# Designing a minibinder for a Sporocytophaga 4-hydroxybenzoyl-CoA thioesterase

Target thioesterase: MGIVWHGNYLKFFEDGRDAFGKEFDLDFVELYSSQGYLTPLVTANCDYKRPLRLQEKAIVETTFVPTEAAKIIFDYKIYRDTPQGRELLTTGKTIQVFLKDGELSITNPDCYQQWKEKWLYKKG

Starting minibinder: SLYVVPAEPGVATIAEARRLPDGRLRVRLVQEQVTPPPGSEAEKEAFRRRRAEELLREWRARQ

Predicted structure:
């Protein structure tokens, strides 16, 4: 019985963030190349409940957590997908901050504020 | 929206992106480790892509 190594859960979270960025125009590579911002992780938490087998389908849910702060916050859930339904295996959270020229951005970068207005503060 | 995502070696991946009813944005990835049969790297990639397309069809059929 093959079991997914516990360190791989951070990789699952990274995959989720990458896909999120592509889908919702929060592309971390583009932020660096065009705006000069790095977005390092300052927090990564993982609550491991049950193992995933290597051959099983995993569902990795990545949900953006709105905040007024200059932080990018994601919540994660990883499920095993079975014919009987989804079984929750892992929960997690990551927090990223903005650095430009080695300096922490305490206020929201203009590009991030514009992103929040486009995607989070919509007027219906 | 539901679609196949370019996969890393050894993984077949599909993605679903949506806005939740409470306004939050979520991406859901469905990932499966795959073991391609022996072959060239191109043949292995084709196997992984084919498996991802199968996952997409299976996922849609369950919705």
């Amino acid at each position: 019985m093959g079991i997914v190594w516990h360190g791989n859960y951070l990789k699952f979270f990274e995959d989720g963030r990458d896909a999120f960025g592509k889908e919702f125009d929060l592309d971390f590579v583009e932020l660096y190349s065009s705006q000069g911002y790095l977005t390092p992780l300052v927090t990564a938490n993982c609550d491991y409940k049950r193992p995933l087998r290597l051959q099983e389908k995993a569902i990795v849910e990545t949900t953006f957590v709105p905040t007024e702060a200059a932080k990018i916050i994601f919540d994660y859930k990883i499920y095993r997908d079975t014919p009987q339904g989804r079984e929750l295996l892992t929960t997690g959270k990551t927090i990223q901050v903005f650095l430009k020229d080695g300096e922490l951005s305490i206020t929201n970068p203009d590009c991030y504020q514009q992103w929040k207005e486009k995607w989070l503060y919509k007027k219906g | 929206s539901l679609y196949v995502v370019p996969a890393e070696p050894g993984v077949a991946t599909i993605a679903e992106a949506r806005r939740l009813p409470d306004g939050r944005l979520r991406v859901r990835l469905v990932q499966e480790q795959v073991t391609p049969p022996p072959g060239s790297e191109a043949e292995k990639e084709a196997f992984r892509r084919r498996r991802a397309e199968e996952l997409l069809r299976e996922w849609r059929a369950r919705q």

The binder's second strand pairs with a target strand through backbone hydrogen bonds to A58, V60, T62 and F64. Some of its side chains meet the target's helices around F12, A19, F20 and F24, while others, along with the binder's helix, face target K57, I59 and E61. Every structure and outcome here is computed, and none is measured.

## The pairing strand and its neighbours

Trial 1. What does L29F do on the pairing strand?

Prediction: It scores about level with the starting design, which remains the current lead. Leucine touches target D15 and A19; phenylalanine keeps D15 and trades A19 for G16 and V60, apparently an even exchange.

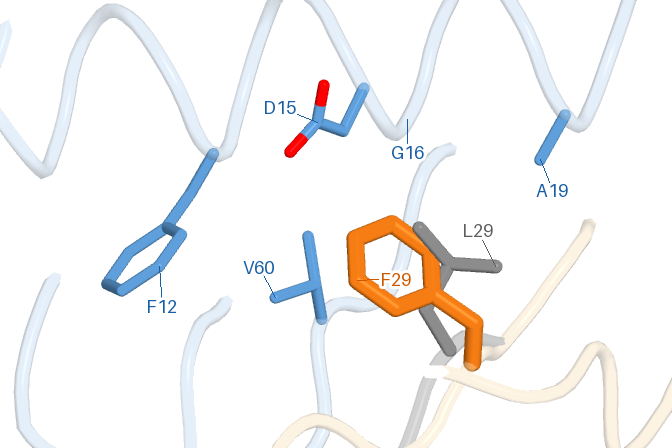
L29F beside target F12, D15, G16, A19 and V60, with the old side chain gray, the new one orange and target residues blue. Dashes in these pictures mark polar contacts in a single prediction; the text goes by what most predictions agree on, which may be fewer bonds.

Trial 2. How does R19D, on the first strand, fare?

Prediction: The modelled interaction gets weaker, so R19 stays. Arginine donates a hydrogen bond to the backbone of target W119. The shorter aspartate cannot replace that donor and only grazes target G124, which may explain the loss.

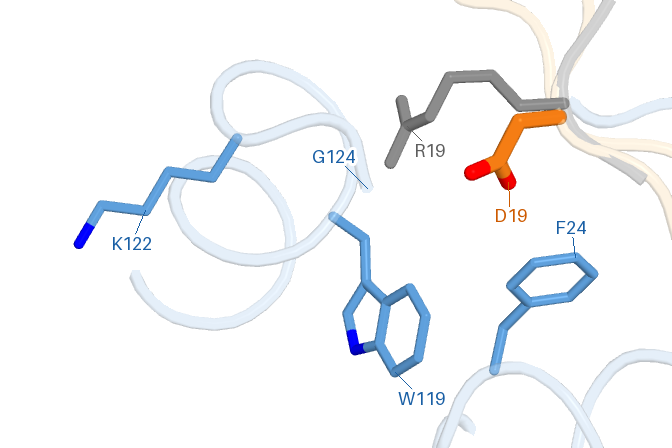
R19D with target F24, W119, K122 and G124.

Trial 3. What follows from R24S at the start of the pairing strand?

Prediction: The modelled interface improves, and this becomes the current lead. Arginine rests against target T63, whereas serine meets P66. A small side chain may fit this end better, though contacts also shift elsewhere: binder L29 gains target V60, and binder L25 loses target W119.

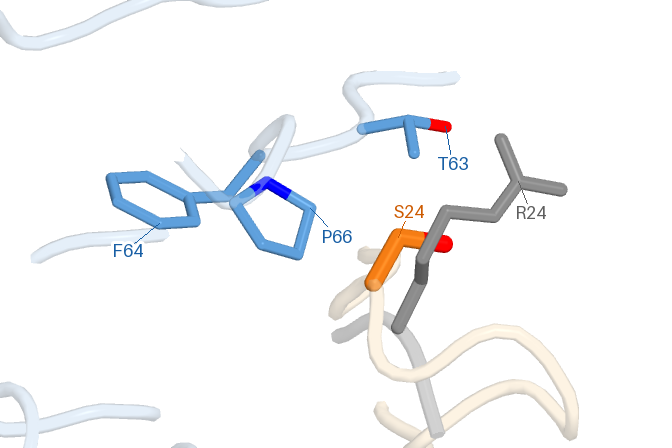
R24S with target T63, F64 and P66.

Trial 4. What is the effect of L29Y?

Prediction: The design scores far below the current lead. Tyrosine keeps target D15 and V60 but loses A19, and binder I14 loses target A19 and E23. Phenylalanine gives up A19 without penalty, so the disturbance at I14 may matter more.

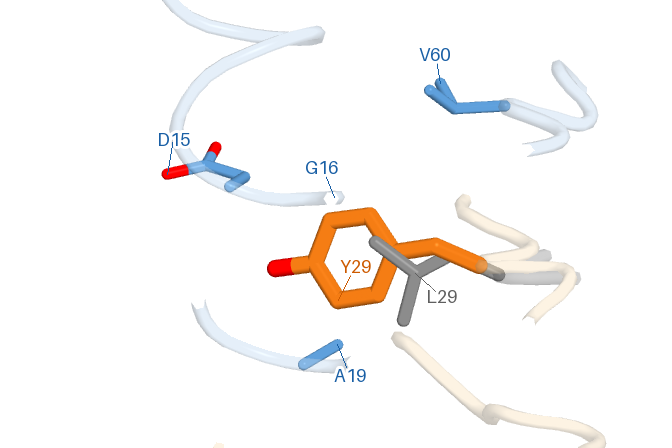
L29Y with target D15, G16, A19 and V60.

Trial 5. What if L29Y comes with E32Q, farther along the strand?

Prediction: This design is expected to bind more weakly than the current lead. Tyrosine again loses target A19, but now touches G16 and hydrogen-bonds to the F12 backbone. Glutamine keeps glutamate's contact with target K57 and adds a hydrogen bond to the Q55 backbone. E32Q seems to soften the penalty of L29Y alone.

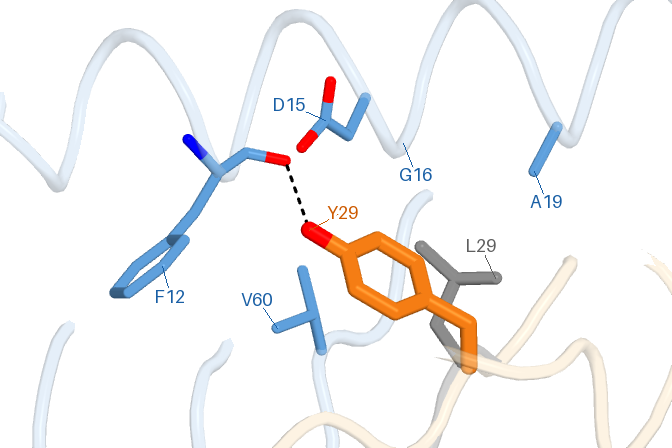
L29Y with target F12, D15, G16, A19 and V60.

Trial 6. How do the strand mutations R26Y and L29F fare together?

Prediction: By the model, the design is far less likely to bind. It has no reliable placement on the target, so new contacts cannot be read. Tyrosine cannot reproduce binder R26's salt bridge to target E61, a plausible cause given the earlier neutrality of L29F, but R26Y is not tested alone.

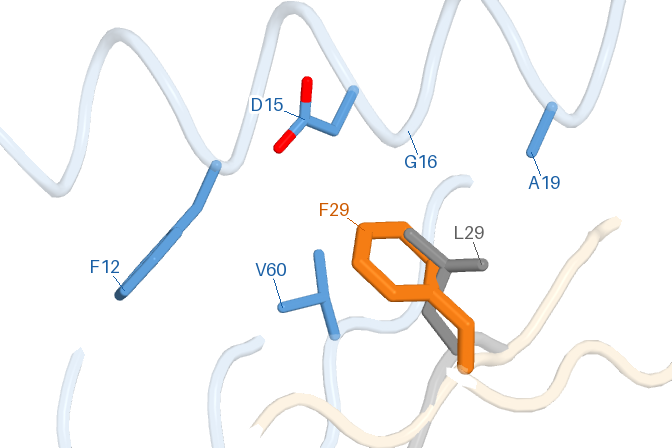
L29F with target F12, D15, G16, A19 and V60.

## The strand and the flanking loops

Trial 7. What comes of pairing the loop mutation V5Y with L29K?

Prediction: The modelled interface deteriorates sharply. Valine only brushes target D15, while tyrosine reaches A19 and hydrogen-bonds to K22. Lysine keeps the backbone bond to target V60 but none of leucine's packing, and binder I14 and Q31 lose packing too. A charge may be poorly suited to position 29, though the two effects cannot be separated.

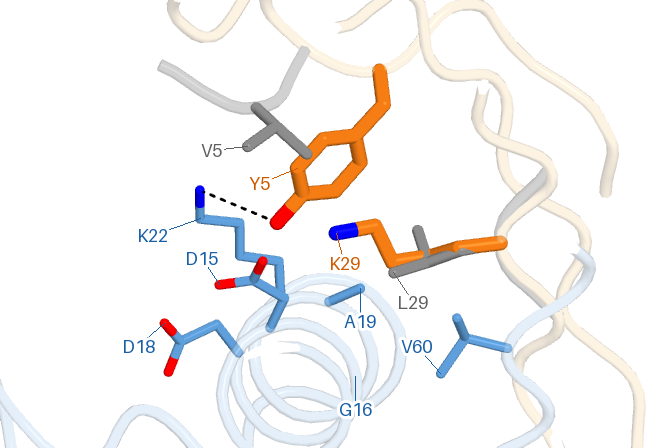
L29K and V5Y with target D15, A19, K22 and V60.

Trial 8. What about V5T together with R28G?

Prediction: The pair scores below the current lead. Threonine has no lasting target contact in place of valine's faint one. Glycine gives up arginine's packing against target I59 and E61 and its salt bridge to E61. Glycine also tends to destabilize strands, making it the likelier cause.

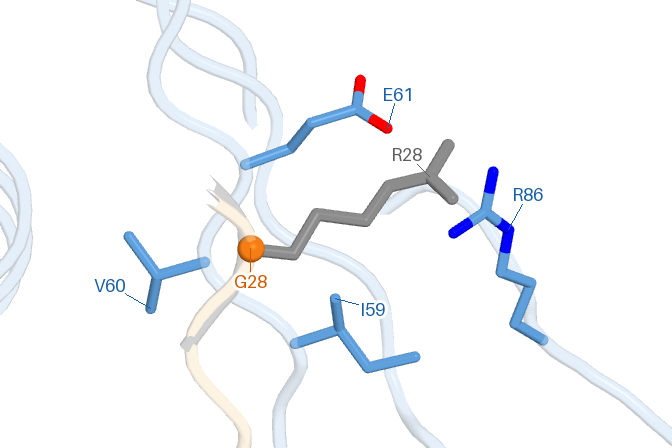
R28G with target I59, V60, E61 and R86.

Trial 9. How does Q33E, just past the strand, affect the design?

Prediction: The modelled interaction weakens. Glutamine makes only glancing contacts, while glutamate hydrogen-bonds to the backbone of target Q55. Other contacts form too, but binder I14 loses target A19 and E23, and binder S24 loses target P66. These losses may outweigh the gains.

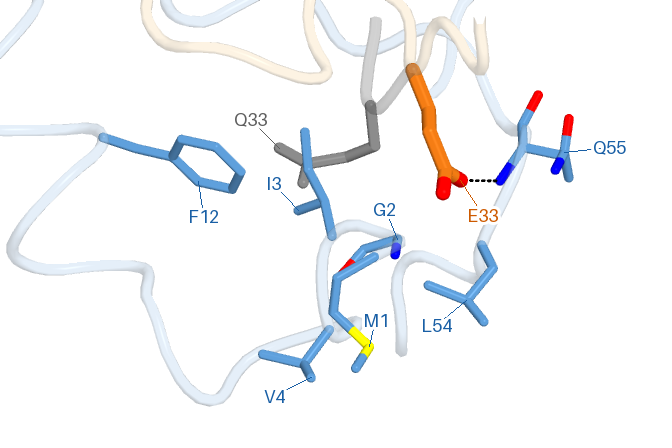
Q33E with target V4, F12, L54 and Q55.

Trial 10. What happens when L29Y, Q31Y and E32Q are combined?

Prediction: The design is predicted to bind more tightly, and all three mutations enter the current lead. Binder Y29 and Q32 repeat their contacts from trial 5. At position 31, glutamine packs against target F12, whereas tyrosine also covers L52 and A58. Only Q31Y separates this design from trial 5, so it earns the credit in this setting, probably because its ring suits the hydrophobic patch.

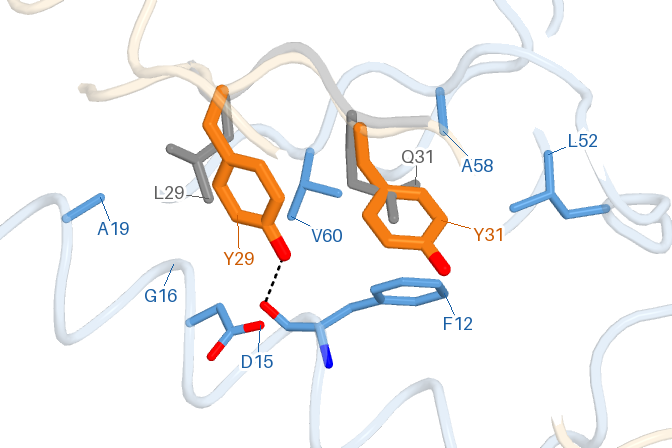
L29Y and Q31Y with target F12, D15, L52, A58 and V60.

## The two faces of the strand

Trial 11. What do L25I, R26M and Y29H do together?

Prediction: They score below the current lead. Isoleucine keeps most of leucine's contacts, exchanging target W115 for W119. Methionine touches target E61 without arginine's salt bridge, and histidine loses tyrosine's hydrogen bond to target F12 and contact with G16. Any of these could contribute.

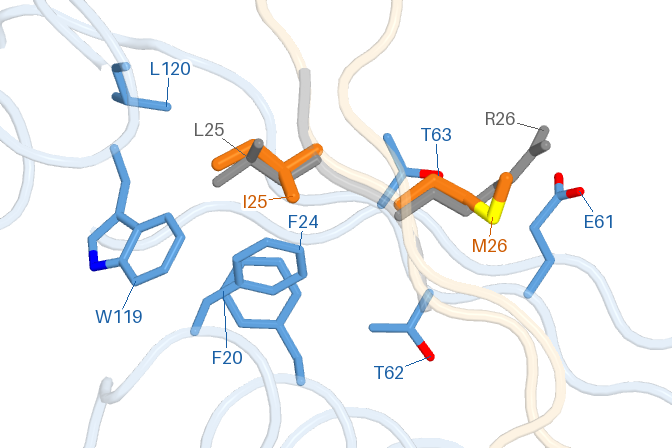
L25I and R26M with target F20, F24, E61, W119 and L120.

Trial 12. Where does V30L leave the design?

Prediction: Its standing is essentially unchanged, and V30 stays. Valine skims target A58, and leucine skims A58 and I59, so neither appears to contribute much.

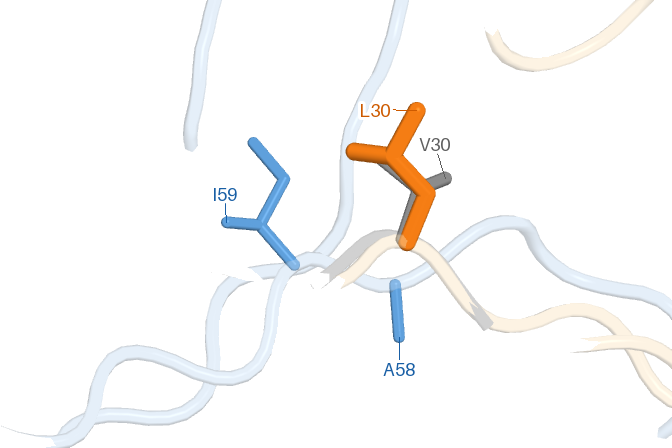
V30L with target A58 and I59.

Trial 13. What results from the loop mutation V4I with R28E?

Prediction: The modelled interaction gets stronger, and both mutations join the current lead. Position 4 makes only faint contacts before and after. Binder R28 forms a salt bridge with target E61 but lies near the positive R86; glutamate reverses this, pairing with R86 while lying near the negative E61. Packing against target I59 and E61 persists, and binder A7 gains contacts with target K11 and D15. Either the new charge pairing or the loop contacts could be responsible.

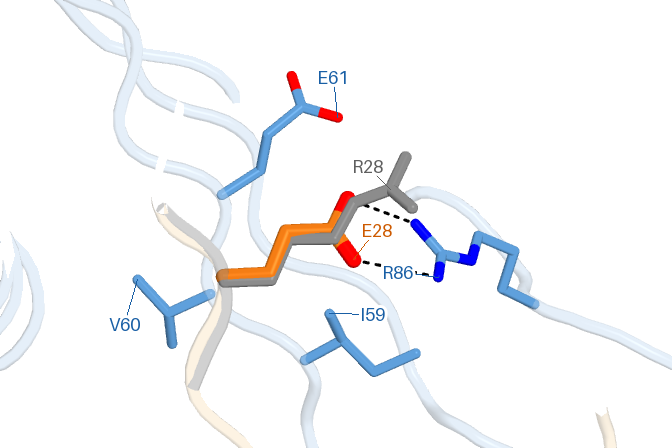
R28E with target I59, V60, E61 and R86.

Trial 14. How does Y29H fare with R62P, at the end of the binder's helix?

Prediction: The design is expected to bind much more weakly. Histidine again loses the hydrogen bond to target F12 and the G16 contact. Proline removes arginine's salt bridge to target D81 and may distort the helix. Neither mutation is tested alone.

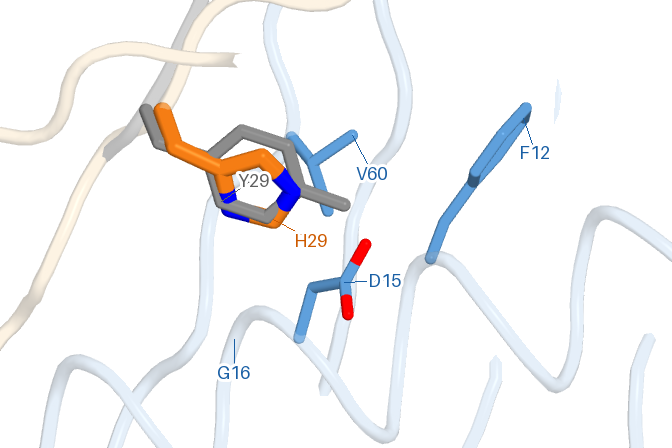
Y29H with target F12, D15, G16 and V60.

## Against the target's helices

Trial 15. What does L25F do among the target's hydrophobic residues?

Prediction: The modelled interface deteriorates, so L25 stays. Both side chains touch target F20, F24 and L120, and phenylalanine exchanges W115 for F64 and W119. The contacts alone do not explain the result; the ring may fit less comfortably.

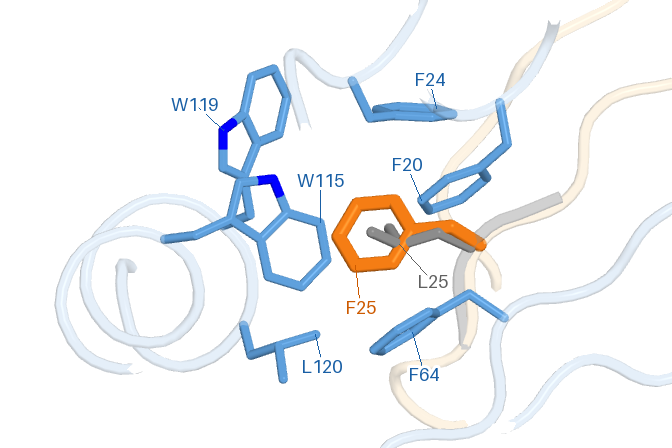
L25F with target F20, F24, F64, W115, W119 and L120.

Trial 16. What is the effect of E8K in the binder's opening loop?

Prediction: Binding becomes less likely, by the model, and E8 stays. Glutamate lies against target K11 and F12, whereas lysine merely grazes N8. Repulsion from target K11 is a plausible reason.

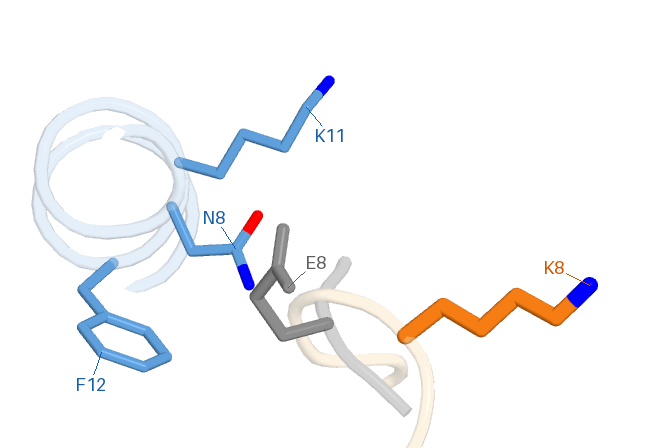
E8K with target N8, K11 and F12.

## The whole interface

The best design comes from trial 13. It carries V4I, R24S, R28E, L29Y, Q31Y and E32Q, scores far above the start, and has a confidently predicted interface.

Final minibinder: SLYIVPAEPGVATIAEARRLPDGSLRVEYVYQQVTPPPGSEAEKEAFRRRRAEELLREWRARQ

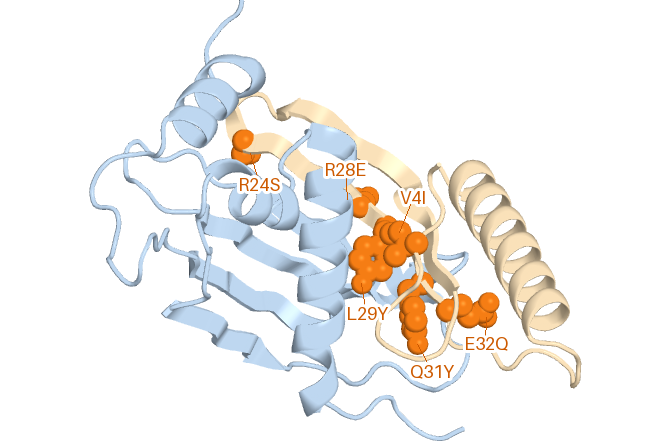
The final complex, with the target pale blue, the binder pale orange and side chains that differ from the start as orange spheres.

The predictions favor a binder strand paired to the target through positions 25, 27, 29 and 31. Leucine at 25 and valine at 27 cover target F20 and F24, and tyrosine at 31 covers target F12, L52 and A58. Position 29 depends on context: leucine and phenylalanine score alike, while tyrosine joins an improved design only alongside binder Y31 and Q32. Serine is preferred to arginine at 24.

Around this core, the favored design pairs binder R26, E28, E58 and R62 with target E61, R86, K57 and D81, respectively, and keeps binder E8 and R19. The predictions disfavor reversing the charge at 8 or 19, phenylalanine at 25 and glutamate at 33. They also caution against an uncharged residue at 26, glycine at 28, lysine or histidine at 29 and proline at 62, although that evidence comes only from combined mutations.